# Side-chain substitutions in a minibinder against a papain fold toxin domain

The target is a papain fold toxin domain-containing protein from Pseudomonadota.

Target sequence: MANSISNVRALAFSVTRKFGLNKCYECAIELRQVLSAAGKKGCILRLKTKGGRGYIVMKDSRFKLPFPTQGDEAIANTGQHFGVYVDGFVFDNVHREGIARGGWLDTFDCDVHSFELTEQDPF

Starting minibinder sequence: QSVREKIKELLTEEEYKIMMDFVRELVSDENPFKIFDELEKKSKRVIKKFNENSILFVKLYMELEAEQ

Predicted starting complex, target first:
């Protein structure tokens, strides 16, 4: 059996490479379908802002400016973002090669600096 | 009908060879960014069919992985 995370990354990237910023749920749905067909077990993770304007951004040095009130730097404007958790990693349209689950939430921010994380749609 | 027979219905003979080489390279692991980029340069139609047939591709990937 090949290295399980290497196989997951290749299969996940085959999906995540297809989806832009406004397609995180569609990306998660296809990731679930593909990884399930490959015999992997996991779930969808739903990240939801606890109030505010519903803009989610990725943290980095580019976000030192005031938090945006428009969507030009946001990865989501509905207050929600979705990824797929498999084998300790989360894959989504902005972590296309995956990130360890412990760090996934920490890559995001919003104006209220608070999120609700839900596991859903297990497979 | 086998996975390979289904794929042959979607592709020309030359496109099928491109797909098989691509998936074998992907199974062998390298950088998937590079491998997908190289496929797109070789044939937009092959990558289009790949993108449209995710489950079939997974099955092919698993078959070729088992052969190694």
């Amino acid at each position: 059996m090949a290295n399980s995370i290497s196989n997951v990354r290749a299969l996940a990237f085959s999906v995540t490479r297809k989806f832009g910023l406004n397609k995180c749920y569609e990306c998660a749905i296809e990731l679930r379908q593909v990884l399930s067909a490959a015999g992997k077990k996991g779930c969808i993770l739903r990240l939801k802002t606890k109030g505010g304007r519903g803009y989610i951004v990725m943290k980095d040095s580019r976000f030192k400016l005031p938090f945006p009130t428009q969507g030009d730097e946001a990865i989501a404007n509905t207050g929600q973002h979705f990824g797929v958790y498999v084998d300790g990693f989360v894959f989504d349209n902005v972590h296309r090669e995956g990130i360890a689950r412990g760090g996934w939430l920490d890559t995001f921010d919003c104006d209220v600096h608070s999120f609700e994380l839900t596991e859903q749609d297990p497979f | 009908q086998s996975v390979r027979e289904k794929i042959k219905e979607l592709l020309t003979e030359e496109e099928y060879k491109i797909m098989m080489d691509f998936v074998r390279e992907l199974v062998s692991d390298e950088n998937p960014f590079k491998i997908f980029d190289e496929l797109e340069k070789k044939s937009k139609r092959v990558i289009k069919k790949f993108n449209e047939n995710s489950i079939l591709f997974v099955k092919l990937y698993m078959e070729l992985e088992a052969e190694q």

All structures and effects on binding described here are presumably sensible estimates from structure prediction, and none has been measured.

## Contacts with target N7, R17 and their neighbours

The first mutant combines binder substitutions N51Q and Y61R, and ranks far lower than its parent, the starting design. In the parent, N51 in helix 4 hydrogen-bonds to target R17 and lies against target K18, with which it also makes a backbone hydrogen bond. Y61 in helix 5 hydrogen-bonds to target N7 and rests on L11. Glutamine lengthens one side chain and arginine replaces the other's ring with a flexible cation, but the mutant cannot be placed reliably, so its contacts are unknown.

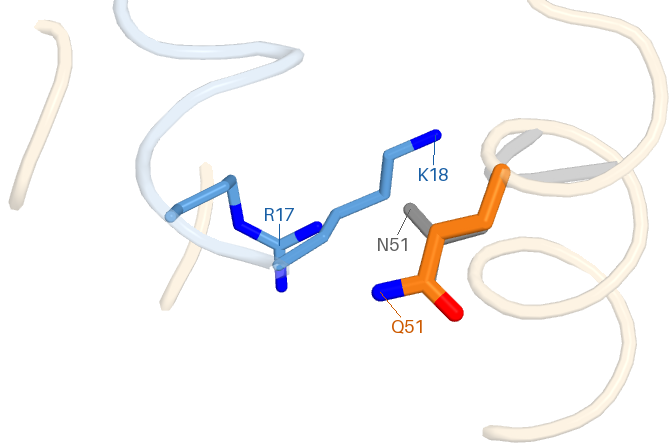
N51Q near target R17 and K18, with the mutant laid onto the parent's pose, the old side chain in gray, the new one in orange and target residues in blue. The close-ups each come from a single predicted structure, whose polar contacts are dashed; the discussion ignores those that don't recur across predictions.

With N51V and Y61N, the design comes out far behind in the prediction, again without a dependable pose. Valine cannot make a side-chain hydrogen bond to target R17, and asparagine offers target L11 little hydrophobic surface. Either loss could be responsible.

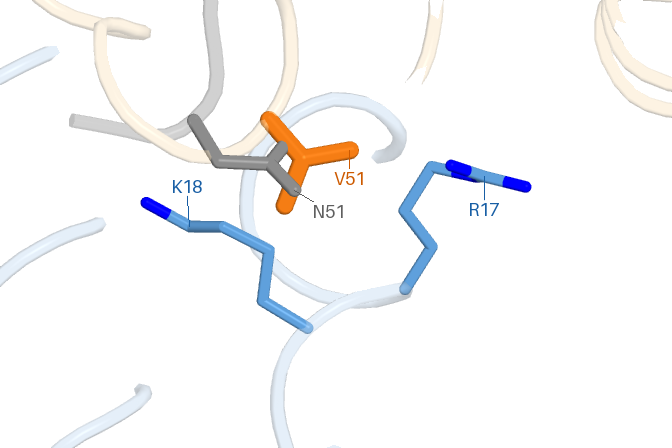
N51V beside target R17 and K18.

Pairing F36H with I55V gives a mutant that ranks far lower. The parent's F36, in helix 3, lies across target F13, S14 and R17, while I55, in helix 5, meets target Q33 and V34. Both substitutions reduce hydrophobic surface, though the uncertain pose leaves open which matters.

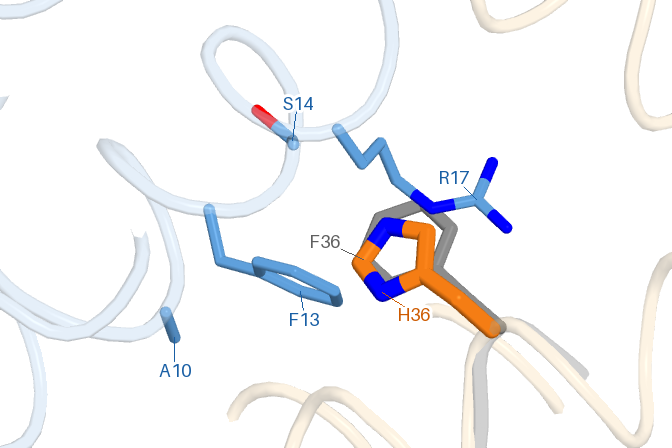
F36H among target A10, F13, S14 and R17.

The F33N and I47V mutant ranks about level with the parent. In helix 3, F33 contacts target F13 and E97, of which asparagine keeps F13. In helix 4, the shorter valine only grazes target R17, where isoleucine sat against it. Neither contact seems to need the full original side chain.

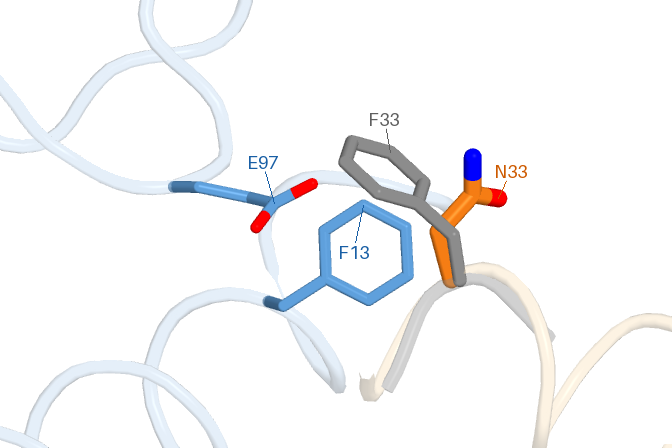
F33N with target F13 and E97.

N51Y together with M62W falls far behind in the prediction, and no trustworthy complex emerges. Large rings replace both the compact partner of target R17 and the flexible helix 5 methionine that rests on target A38. Crowding at either site is a plausible cause.

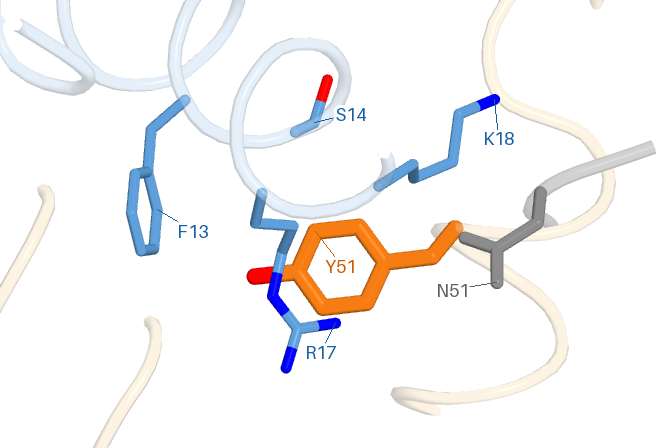
N51Y near target F13, S14, R17 and K18.

## The interface around target E30 and F13

Substituting I47A and S54G makes the design rank plainly lower. Alanine no longer reaches target R17, and glycine gives up the hydrogen bond from S54, in helix 5, to target E30. A new contact between binder F33 and target R9 apparently does not compensate. Glycine may also destabilize the helix, although the two substitutions' effects cannot be separated.

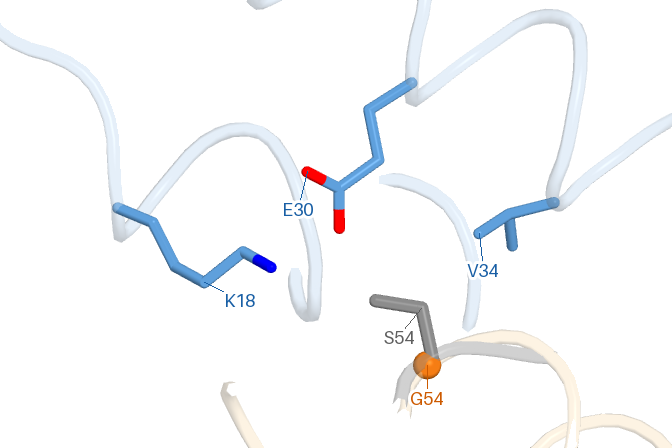
S54G with target K18, E30 and V34.

P32M with F57W leaves the ranking essentially unchanged. In helix 3, methionine trades the proline's contact with target A10 for contacts with R9, F13 and E97. Position 57, in helix 5, has no persistent target contact with either ring. Reaching more of the target does not by itself improve the prediction, and the starting design remains the parent.

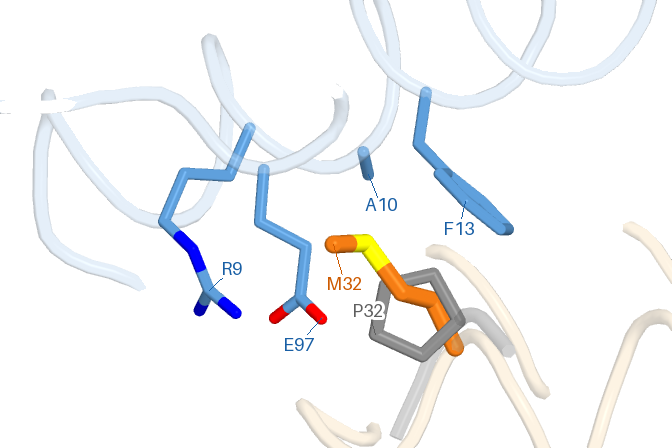
P32M among target R9, A10, F13 and E97.

## Helix 4 and target R17

The mutant carrying I47L and N51D comes out plainly ahead in the prediction. Leucine lies against target R17 much as isoleucine did. Aspartate turns the hydrogen bond to R17 into a salt bridge, while keeping both the packing against target K18 and the backbone hydrogen bond. Adding a negative charge beside these basic residues, with almost no change in size, is the likelier source of the gain, though leucine may contribute. This mutant becomes the parent.

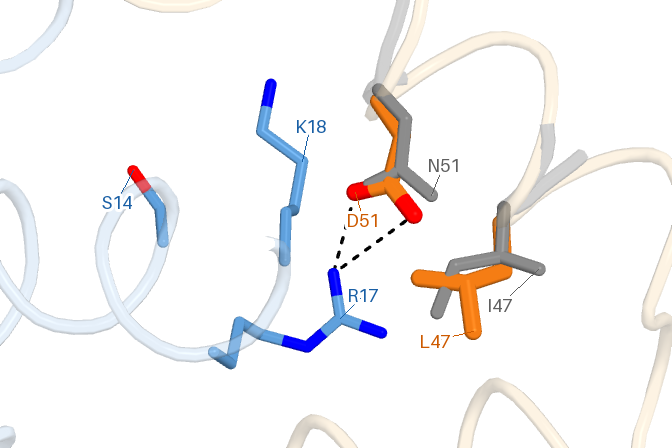
N51D and I47L beside target S14, R17 and K18.

Adding binder substitutions E30N and L47F yields a design that ranks far lower. The binder's E30, in a loop, only brushes target N3 and S6, and asparagine loses that touch. Phenylalanine at 47 still contacts target R17. These modest differences do not explain so large a drop.

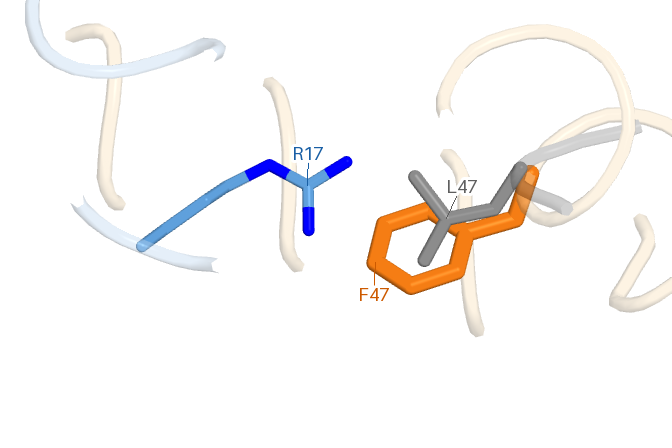
L47F next to target R17.

## Helix 5 and target L11, V34 and A38

With V58A and Y61F, the mutant ranks plainly higher. V58 contacts target V34, A37 and A38, whereas alanine keeps only V34. In this parent Y61 rests on target N7 and L11 without its original hydrogen bond, and phenylalanine extends that packing to A10. Elsewhere, binder K59 gains target A37, while binder L47 loses R17, I55 loses V34 and E65 loses its hydrogen bond to N7. A smaller side chain and a less polar ring may let the helix settle better on this largely nonpolar surface, but neither is tested alone. Both are carried into the new parent.

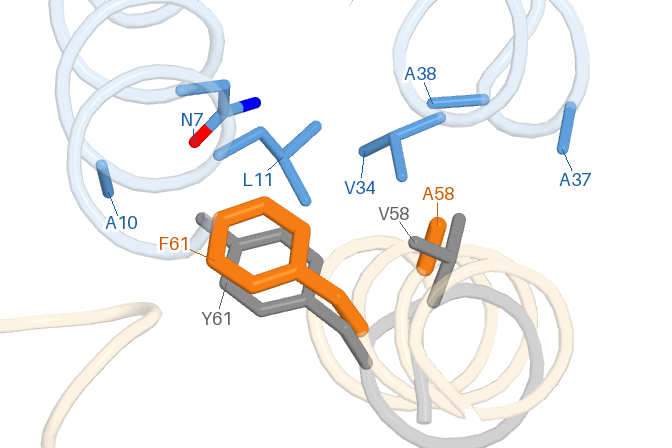
V58A and Y61F against target N7, A10, L11, V34, A37 and A38.

A58F combined with M62Y comes out far behind in the prediction, with no reliable placement on the target. The parent's A58 and M62 sit a helical turn apart, against target V34 and A38 respectively. Rings here could hold the helices apart, which would also fit the earlier result for the mutant containing M62W.

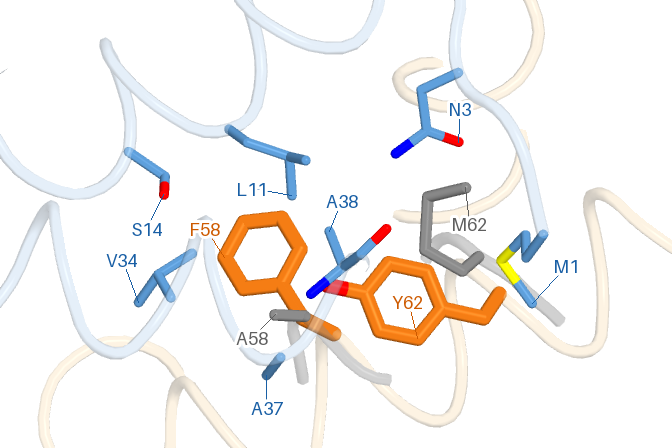
M62Y and A58F near target M1, N3, L11, S14, V34, A37 and A38.

## Helices 3 and 5 and target F13, A10 and A38

F33Q and F36H together rank about the same as the parent. Glutamine keeps target F13 but loses E97, and histidine covers F13, S14 and R17 as phenylalanine did. In helix 5, binder I55 regains target V34, A58 replaces K59 against target A37, E65 forms a salt bridge with target K40, and F61 loses target A10. Since histidine is tolerated here, I55V becomes the stronger suspect in the earlier F36H mutant, although that had a different parent.

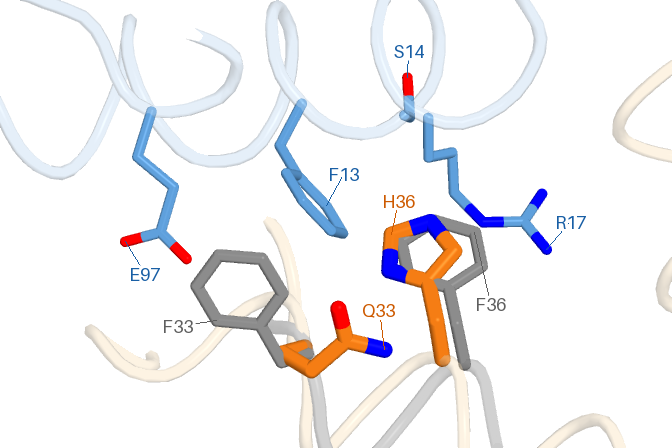
F36H and F33Q with target F13, S14, R17 and E97.

When F36H is paired with D29G, the design comes out neither ahead nor behind. Binder D29, in a loop, has no lasting target contact, and glycine merely skims target S6, N7 and A10. Histidine again preserves the contacts at 36, suggesting that a flat ring suffices. Binder A58 gains target A37 and E65 bonds to target N7 and K40, while binder F33, K59 and F61 lose target E97, A37 and A10 respectively.

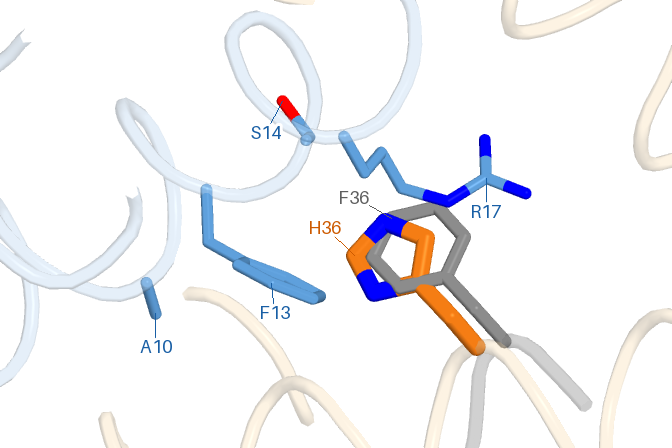
F36H against target A10, F13, S14 and R17.

The A58L and F61N mutant ranks far lower, and its pose is unresolved. Leucine adds bulk where alanine meets target V34, and asparagine removes the ring lying over target N7, A10 and L11. Both echo substitutions in earlier low-ranking mutants, so either could be the cause.

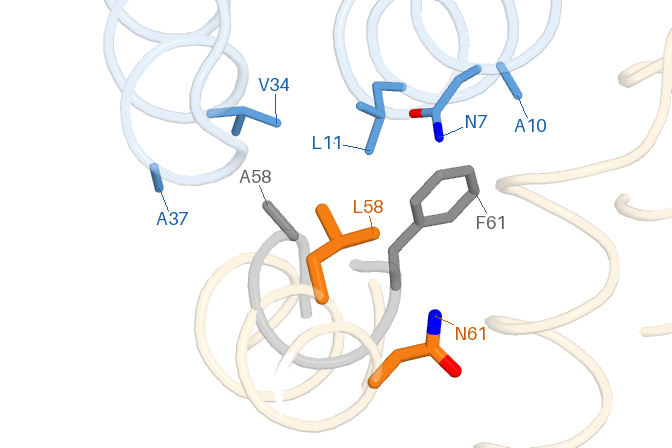
A58L and F61N near target N7, A10, L11, V34 and A37.

Introducing F33M and M62S makes little difference to the ranking. Methionine holds target F13 but not E97, while serine stays against target A38 and hydrogen-bonds to its backbone. Binder E65 engages target N7 and K40, and binder K59 and F61 lose target A37 and A10. Position 62 appears not to need a long side chain.

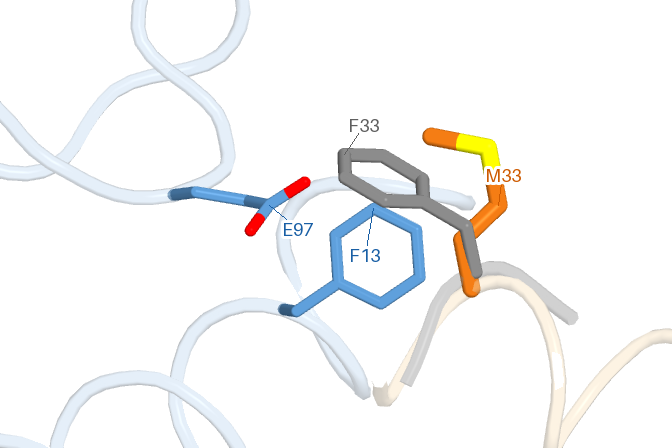
F33M with target F13 and E97.

F33Y with M62A comes out even with the parent in the prediction. Tyrosine retains target F13 and E97 and adds a hydrogen bond to E97, while alanine still reaches target A38. Binder E65 again bonds to target N7 and K40, and F61 loses target A10. The added polar contacts bring no net gain, perhaps because exposed groups are already well satisfied by water.

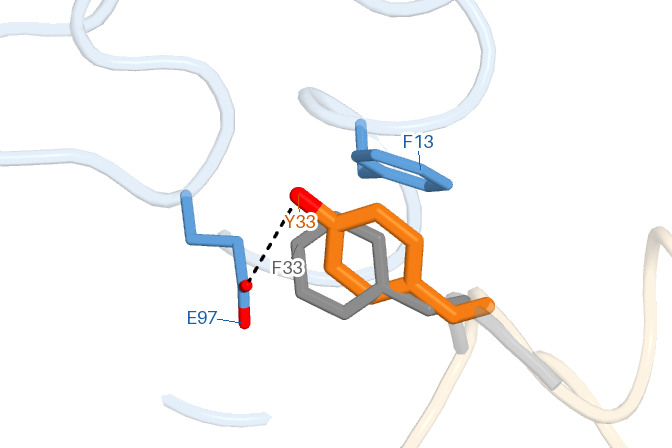
F33Y with target F13 and E97.

## The interface as a whole

The best design carries I47L, N51D, V58A and Y61F. It ranks far higher than the starting design, and its interface is predicted with confidence.

Final minibinder sequence: QSVREKIKELLTEEEYKIMMDFVRELVSDENPFKIFDELEKKSKRVLKKFDENSILFAKLFMELEAEQ

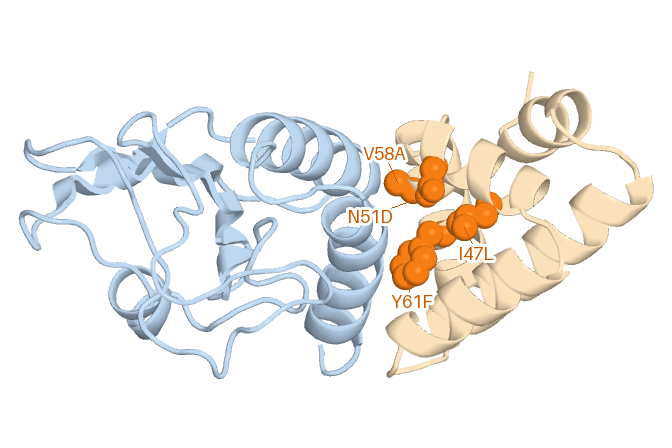
The final complex, with the target in pale blue, the binder in pale orange and the side chains that differ from the start as orange spheres.

The predictions favor a short acidic side chain at binder position 51, facing target R17 and K18. Along helix 5, they favor a small residue at 58 against target V34 and a nonpolar ring at 61 over target N7, A10 and L11. They also support keeping S54 for its hydrogen bond to target E30, and I55 against target Q33. Because all substitutions come in pairs, these individual preferences are inferences.

Binder position 36 accepts phenylalanine or histidine across target F13, S14 and R17. Position 33 tolerates varied side chains that reach target F13, and position 62 accepts methionine, serine or alanine against target A38. Binder L26 on target A10, F50 on S14 and K59 on A37 complete the interface but are never varied.

The modelled results argue against longer or nonpolar residues at 51, bulk at 58, rings at 62, nonaromatic residues at 61, and cutting back 47 and 54 together. The combination of binder E30N and L47F is also disfavored, for reasons the contacts do not reveal.